User: The target is a GNAT family acetyltransferase with this sequence: MNRVKFRQLQPNDPALAQAFDVMRAAFAGMEGRIDPPSSLESMTLESLQRTADDAEFWVAGDPVVGTVTLTPKEKVLYVGKLAVTDPRQGLGRALMELAEERAVVLGYDWLELQSRVELVEVHAVFKALGYREIARTTHDGFKRPTAILFRKKIS

The starting minibinder is: MILKKKIVTFEEFEKILEKTVKEYEKKGPVQVPEIIIFEEDGTIIYVVVIADEDSEDPDLPEFLFFRLTRKKGEKEYLLEISPVKLVIE

Here is the predicted structure of the unmutated complex.
Amino acid sequence: MNRVKFRQLQPNDPALAQAFDVMRAAFAGMEGRIDPPSSLESMTLESLQRTADDAEFWVAGDPVVGTVTLTPKEKVLYVGKLAVTDPRQGLGRALMELAEERAVVLGYDWLELQSRVELVEVHAVFKALGYREIARTTHDGFKRPTAILFRKKIS
Amino acid sequence: MILKKKIVTFEEFEKILEKTVKEYEKKGPVQVPEIIIFEEDGTIIYVVVIADEDSEDPDLPEFLFFRLTRKKGEKEYLLEISPVKLVIE
């Protein structure tokens, strides 16, 4: 794992198709646990190309075994679309470390991410990595919180 | 993907966790965050064991999640152990 290479994709990079497949598999793994369902069906290769225009789109490995997007916001670097093919060999942790390194390079004091309220094992990992819950959000049409907003100070 | 599912006393859980942490500690320091949730009809406990960032053991999940659940009035817990595949939408 300490030999896994990261690279940032351009919007027209052929590896976006591999990244798409990795993300679809990971998000499909949440089906039946989350409500509302993931917006997986509305995610397309074209939408990911547009995301790469507005954010840093990073992949791990060749072939791709991991993804993460890093979106500049006013005060935070927002972490999204994190997916890994394997829960072993430190892929998820390495991608989160990359996010911290990019926050430093880009001058952000905070990382921010969201996780669905049902994914308690994922929340426990983010807390262990130094994230704190700062808010809960609600999808349209719901009368209860559906996601948790987490932040980590990078200083 | 549950690696282990077993009915245990809290003391038996503690021994299983200690053994697991010792295995992870062979590769470096570990973190063991713990969350206890009391519900109207039971108790839920979550524990995560996190491998050192330099771990190279291909059989060792980077995040191992322990879930203990017990209904009100019961003495034993259902223990479930599973790896965590980190994901963010």

Where do they meet?

Reply: The binder's tail runs along target strand residues Val79 to Val84, reaching Phe126 and Arg116. Its sheet covers the target helix around Val120 to Val125, and its loops approach target Arg93. Every structure and binding effect here is computed, not measured.

User: What does Y46W+L86K+E89Q do?

Reply: This mutant is predicted to be very harmful, with no reliable placement on the target. Originally, binder strand residue Tyr46 touches target Val120, tail residue Leu86 nestles among target Leu82, Val125 and Phe126, and binder Glu89 pairs with target Arg116. Burying a lysine and removing a salt bridge could both be costly, but neither is isolated.

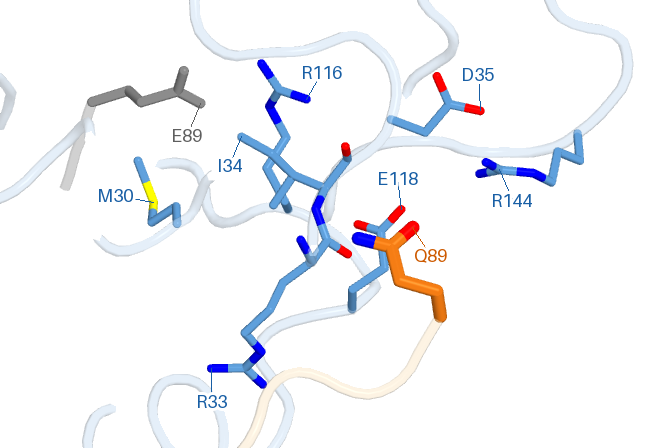
E89Q near target Met30, Arg33 and Arg116, with the old side chain gray, the new one orange and target residues blue. In every panel, a dashed line is a polar contact in that particular model; the discussion ignores those that don't recur across predictions.

User: And V87T+I88M?

Reply: It is predicted to be harmless, and the starting design remains the current lead. In the tail, Thr87 loses valine's packing against target Phe27 and Met30. Met88 keeps most of isoleucine's hydrophobic neighbours and its backbone hydrogen bonds to target Lys81 and Leu82, which may keep the tail anchored.

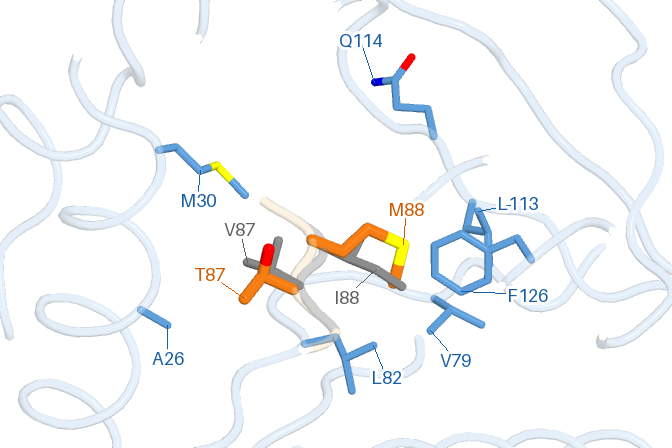
V87T and I88M with target Met30, Leu82 and Phe126.

User: How does P61K+L86M fare?

Reply: The pair is predicted to be harmful and is dropped. Met86 stays in the hydrophobic pocket but loses target Met96. Binder Lys61 only grazes target Gly90 and Arg93, while binder Glu62 loses hydrogen bonds to target Pro87 and Gly92. A looser loop without proline, or a poorer pocket fit, could be responsible.

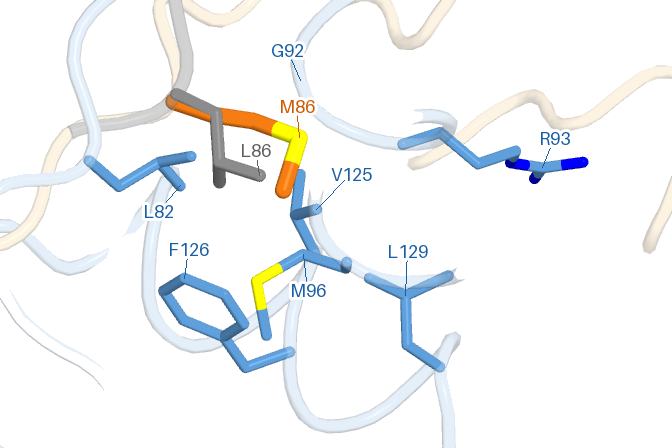
L86M among target Leu82, Met96, Val125 and Phe126.

User: What about A51Q+I88L?

Reply: This one is predicted to be harmless, though it is not kept. Leu88 reproduces isoleucine's contacts, suggesting that this pocket accepts several large hydrophobic shapes. Loop residue Gln51 loses alanine's backbone hydrogen bond to target Arg93, with no evident net cost.

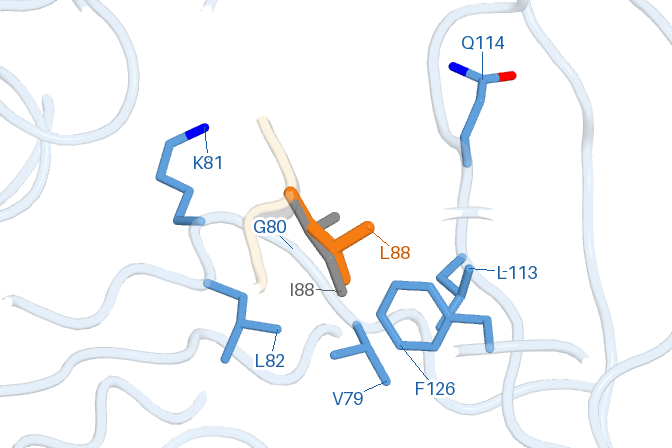
I88L beside target Val79, Leu82, Leu113 and Phe126.

User: What happens with Y46F+I50V?

Reply: Together they are predicted to be helpful, and the mutant becomes the current lead. Both sit on one binder strand. Phe46 still touches target Val120, while the smaller Val50 withdraws from target Arg93. Elsewhere, binder Asp59 gains a salt bridge to target Arg88 and binder Phe63 reaches target Leu129, so the benefit may be indirect.

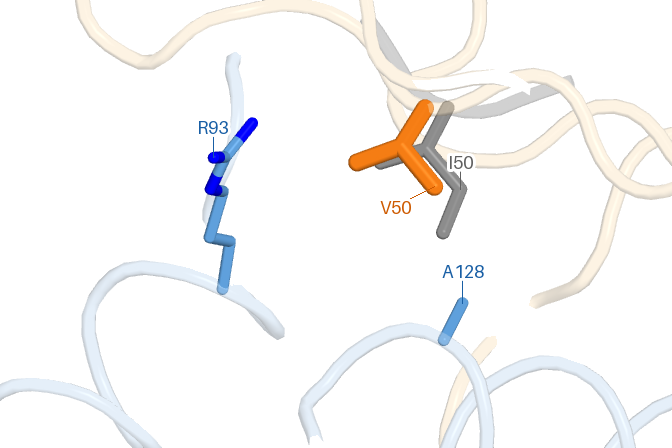
I50V with target Arg93 and Ala128.

User: And F46Y+F65N+E89D?

Reply: This combination is predicted to be helpful, so the current lead now carries I50V+F65N+E89D, with Tyr46 restored against target Val120. In the sheet, Asn65 retains only target Glu121 of phenylalanine's partners. The shorter Asp89 keeps its bonds to target Ser38 and Arg116 but loses Met30, Ser39 and Lys81. Binder Gln31 gains target Ala128, and a repulsion between binder Glu53 and target Glu97 disappears. These mixed contacts do not single out a cause.

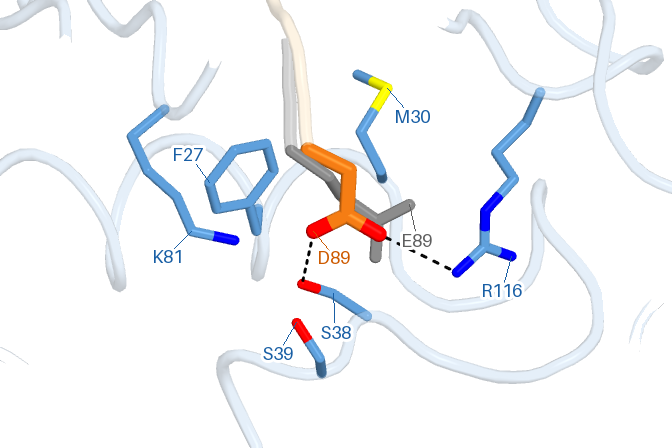
E89D with target Ser38, Ser39, Lys81 and Arg116.

User: What comes of Y46S+E62K+K85P?

Reply: It is predicted to be strongly harmful and is discarded. Loop residue Glu62 hydrogen bonds to the backbone of target Gly92 and Arg93; lysine loses those bonds and brings a positive charge beside that arginine. Ser46 scarcely reaches target Val120, and Pro85 loses target Val84. Repulsion and reduced packing plausibly add up.

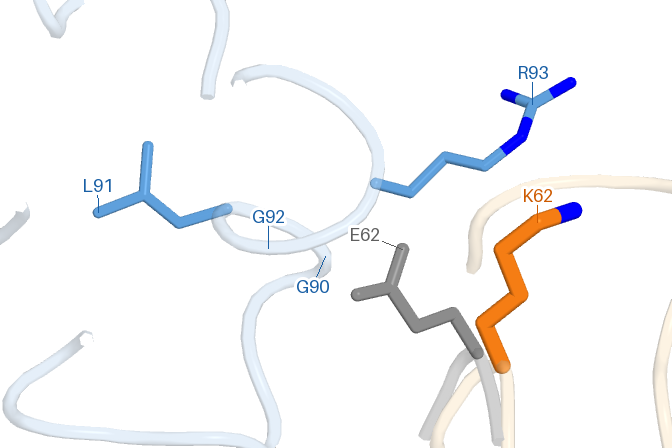
E62K near target Gly90, Gly92 and Arg93.

User: How about A51I+N65G?

Reply: These changes are predicted to be very harmful, so the current lead stands. Ile51 loses the backbone hydrogen bond to target Arg93, and Gly65 gives up target Glu121. The Gln51 mutant tolerates losing that bond, so suspicion falls on glycine, which tends to weaken strands, or on isoleucine's branching close to the backbone.

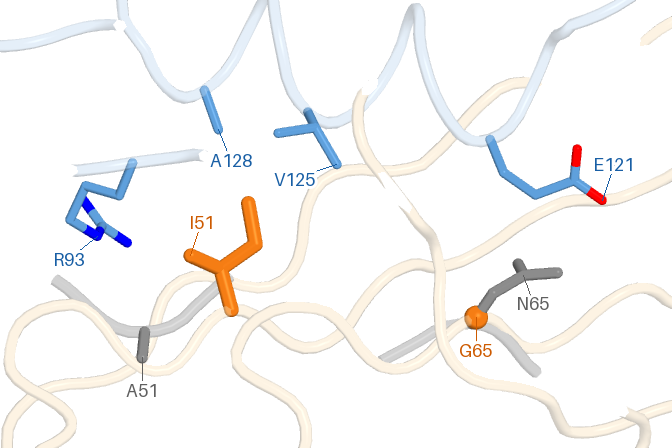
A51I and N65G with target Arg93, Glu121 and Val125.

User: What does E53S+E62P do?

Reply: It is predicted to be harmless, without displacing the current lead. Ser53 gives up only a glancing contact with target Arg93. Pro62 still rests on target Gly90 but loses the hydrogen bonds to target Gly92 and Arg93, so those loop bonds appear dispensable.

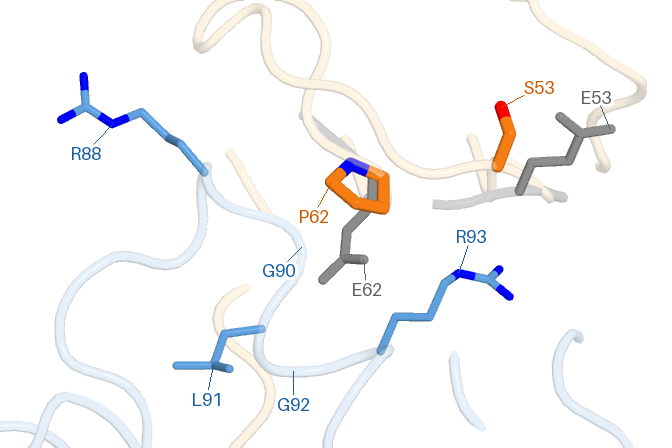
E53S and E62P with target Gly90, Gly92 and Arg93.

User: And A51L+K85Q?

Reply: This mutant is predicted to be helpful, and both changes join the current lead. Leu51 preserves the backbone bond to target Arg93. In the tail, Gln85 stays against target Pro87 and trades packing on target Val84 for a hydrogen bond to its backbone, a good use of an amide. That bond may contribute, as may binder Phe63 reaching target Leu129, although binder Glu62 loses its bonds to the target backbone.

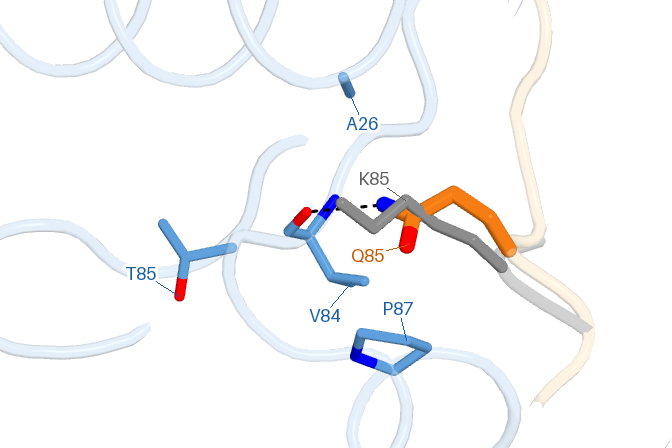
K85Q beside target Val84, Thr85 and Pro87.

User: What about Y46K+V84A+L86N?

Reply: The trio is predicted to be severely harmful and is set aside, as no dependable bound arrangement emerges. In the current lead, Tyr46 meets target Val120, binder Val84 meets target Glu121, Val122 and Val125, and Leu86 sits against target Leu82 and Phe126. Making these side chains smaller or more polar probably strips away much of the hydrophobic grip.

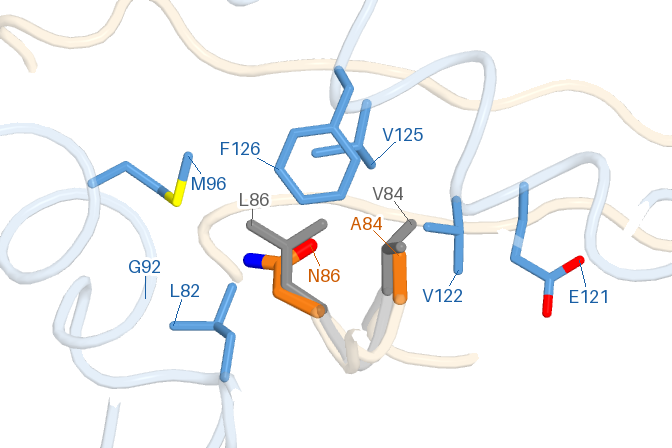
V84A and L86N with target Leu82, Val122, Val125 and Phe126.

User: How does L3F+N65Y+V87A turn out?

Reply: It is predicted to be harmful and is not adopted. Ala87 keeps target Phe27 but no longer reaches Met30. Tyr65 touches target Glu121 just as asparagine does, and strand residue Phe3 loses leucine's faint contact with target Arg88. Binder Ser55 also loses a backbone bond to target Gly90. The Thr87 mutant tolerates reduced packing, so alanine may not be the whole explanation.

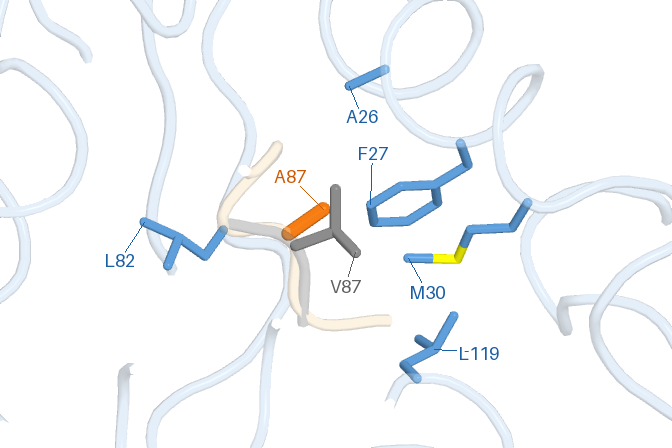
V87A near target Ala26, Phe27 and Met30.

User: And Y46M+D52G?

Reply: This pair is predicted to be harmless, leaving the current lead unchanged. Met46 lets go of target Val120, but binder Phe38 and Val47 pick up that contact. Loop residue Gly52 makes a backbone hydrogen bond to target Arg93, which aspartate only brushes. Gains and losses seem to balance.

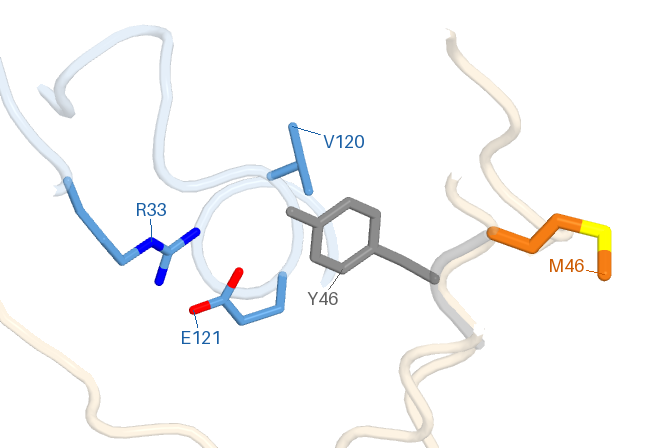
Y46M with target Arg33, Val120 and Glu121.

User: What happens with E62D+V84A?

Reply: Although chemically modest, the changes are predicted to be very harmful, and neither is kept. Asp62 holds target Gly90 but loses glutamate's salt bridge to target Arg93. Binder Ala84 loses valine's packing against target Glu121, Val122 and Val125. Since the Pro62 mutant manages without any charge there, the missing valine is the likelier cause.

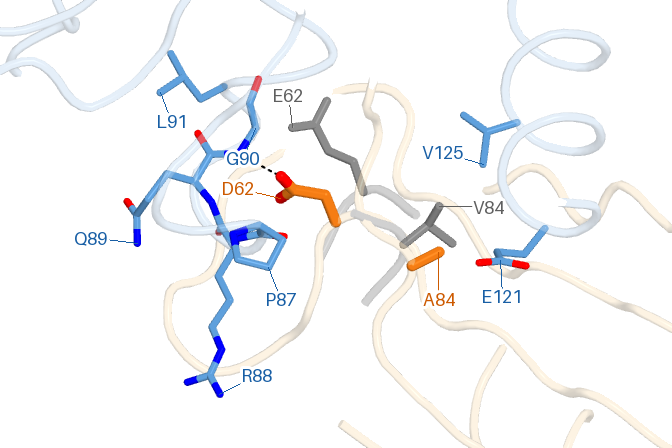
E62D and V84A with target Gly90, Glu121 and Val125.

User: What about D54L+P83I+Q85R?

Reply: It is predicted to be highly harmful, with no trustworthy pose, and is rejected. Leu54 removes a loop charge near target Glu97, which might seem useful. However, binder Pro83 lies against target Pro87 and Arg88, and binder Gln85 bonds to the target backbone. Losing proline's rigidity or placing arginine near target Arg88 could unseat the tail, though no new contacts are available to check this.

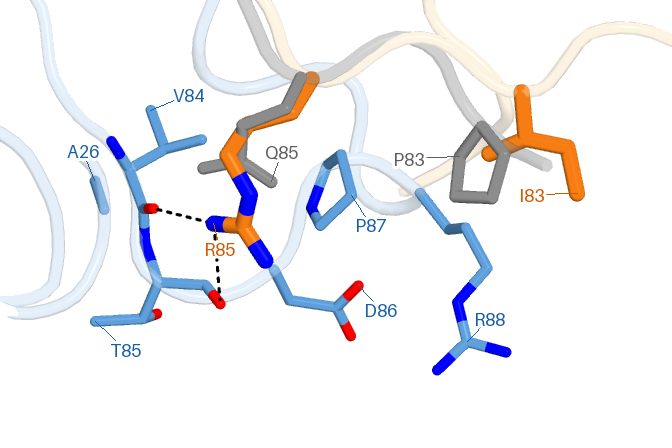
P83I and Q85R with target Val84, Pro87 and Arg88.

User: Which design is best overall?

Reply: The one carrying I50V+A51L+F65N+K85Q+E89D, which is predicted to be far better than the start and has a confidently modelled interface. Its sequence is: MILKKKIVTFEEFEKILEKTVKEYEKKGPVQVPEIIIFEEDGTIIYVVVVLDEDSEDPDLPEFLNFRLTRKKGEKEYLLEISPVQLVID

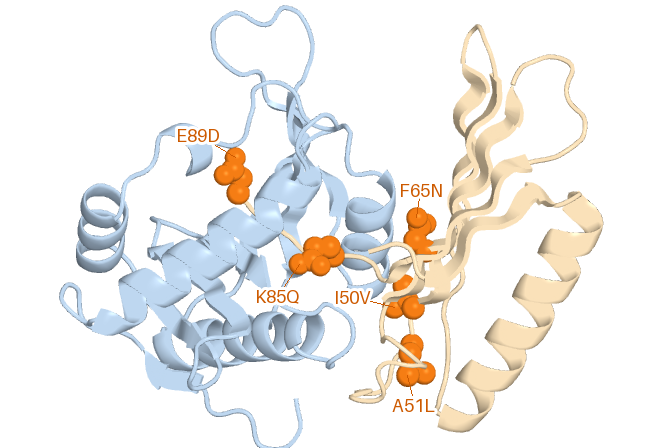
The whole final complex, with the target pale blue, the binder pale orange and side chains that differ from the start as orange spheres.

User: What does this target want from a binder?

Reply: The predictions favor a tail with hydrophobic anchors. Binder Val84 covers target Val122 and Val125, Leu86 fits against target Leu82 and Phe126, and Val87 meets target Phe27 and Met30. Binder position 88 accepts isoleucine, leucine or methionine while its backbone pairs with the target strand. Polar residues complete the tail: glutamine at 85 bonds to the target backbone, and an acid at 89 engages target Ser38 and Arg116.

Beyond the tail, the favored binder has Val50, Leu51 and Asn65, while position 46 tolerates tyrosine, phenylalanine or methionine. The predictions disfavor mutants that shrink binder Val84, make position 86 polar, put lysine at 62 beside target Arg93, place glycine at strand position 65, or combine Ile83 with Arg85. Every mutant bundles several changes, so each of these preferences remains an inference.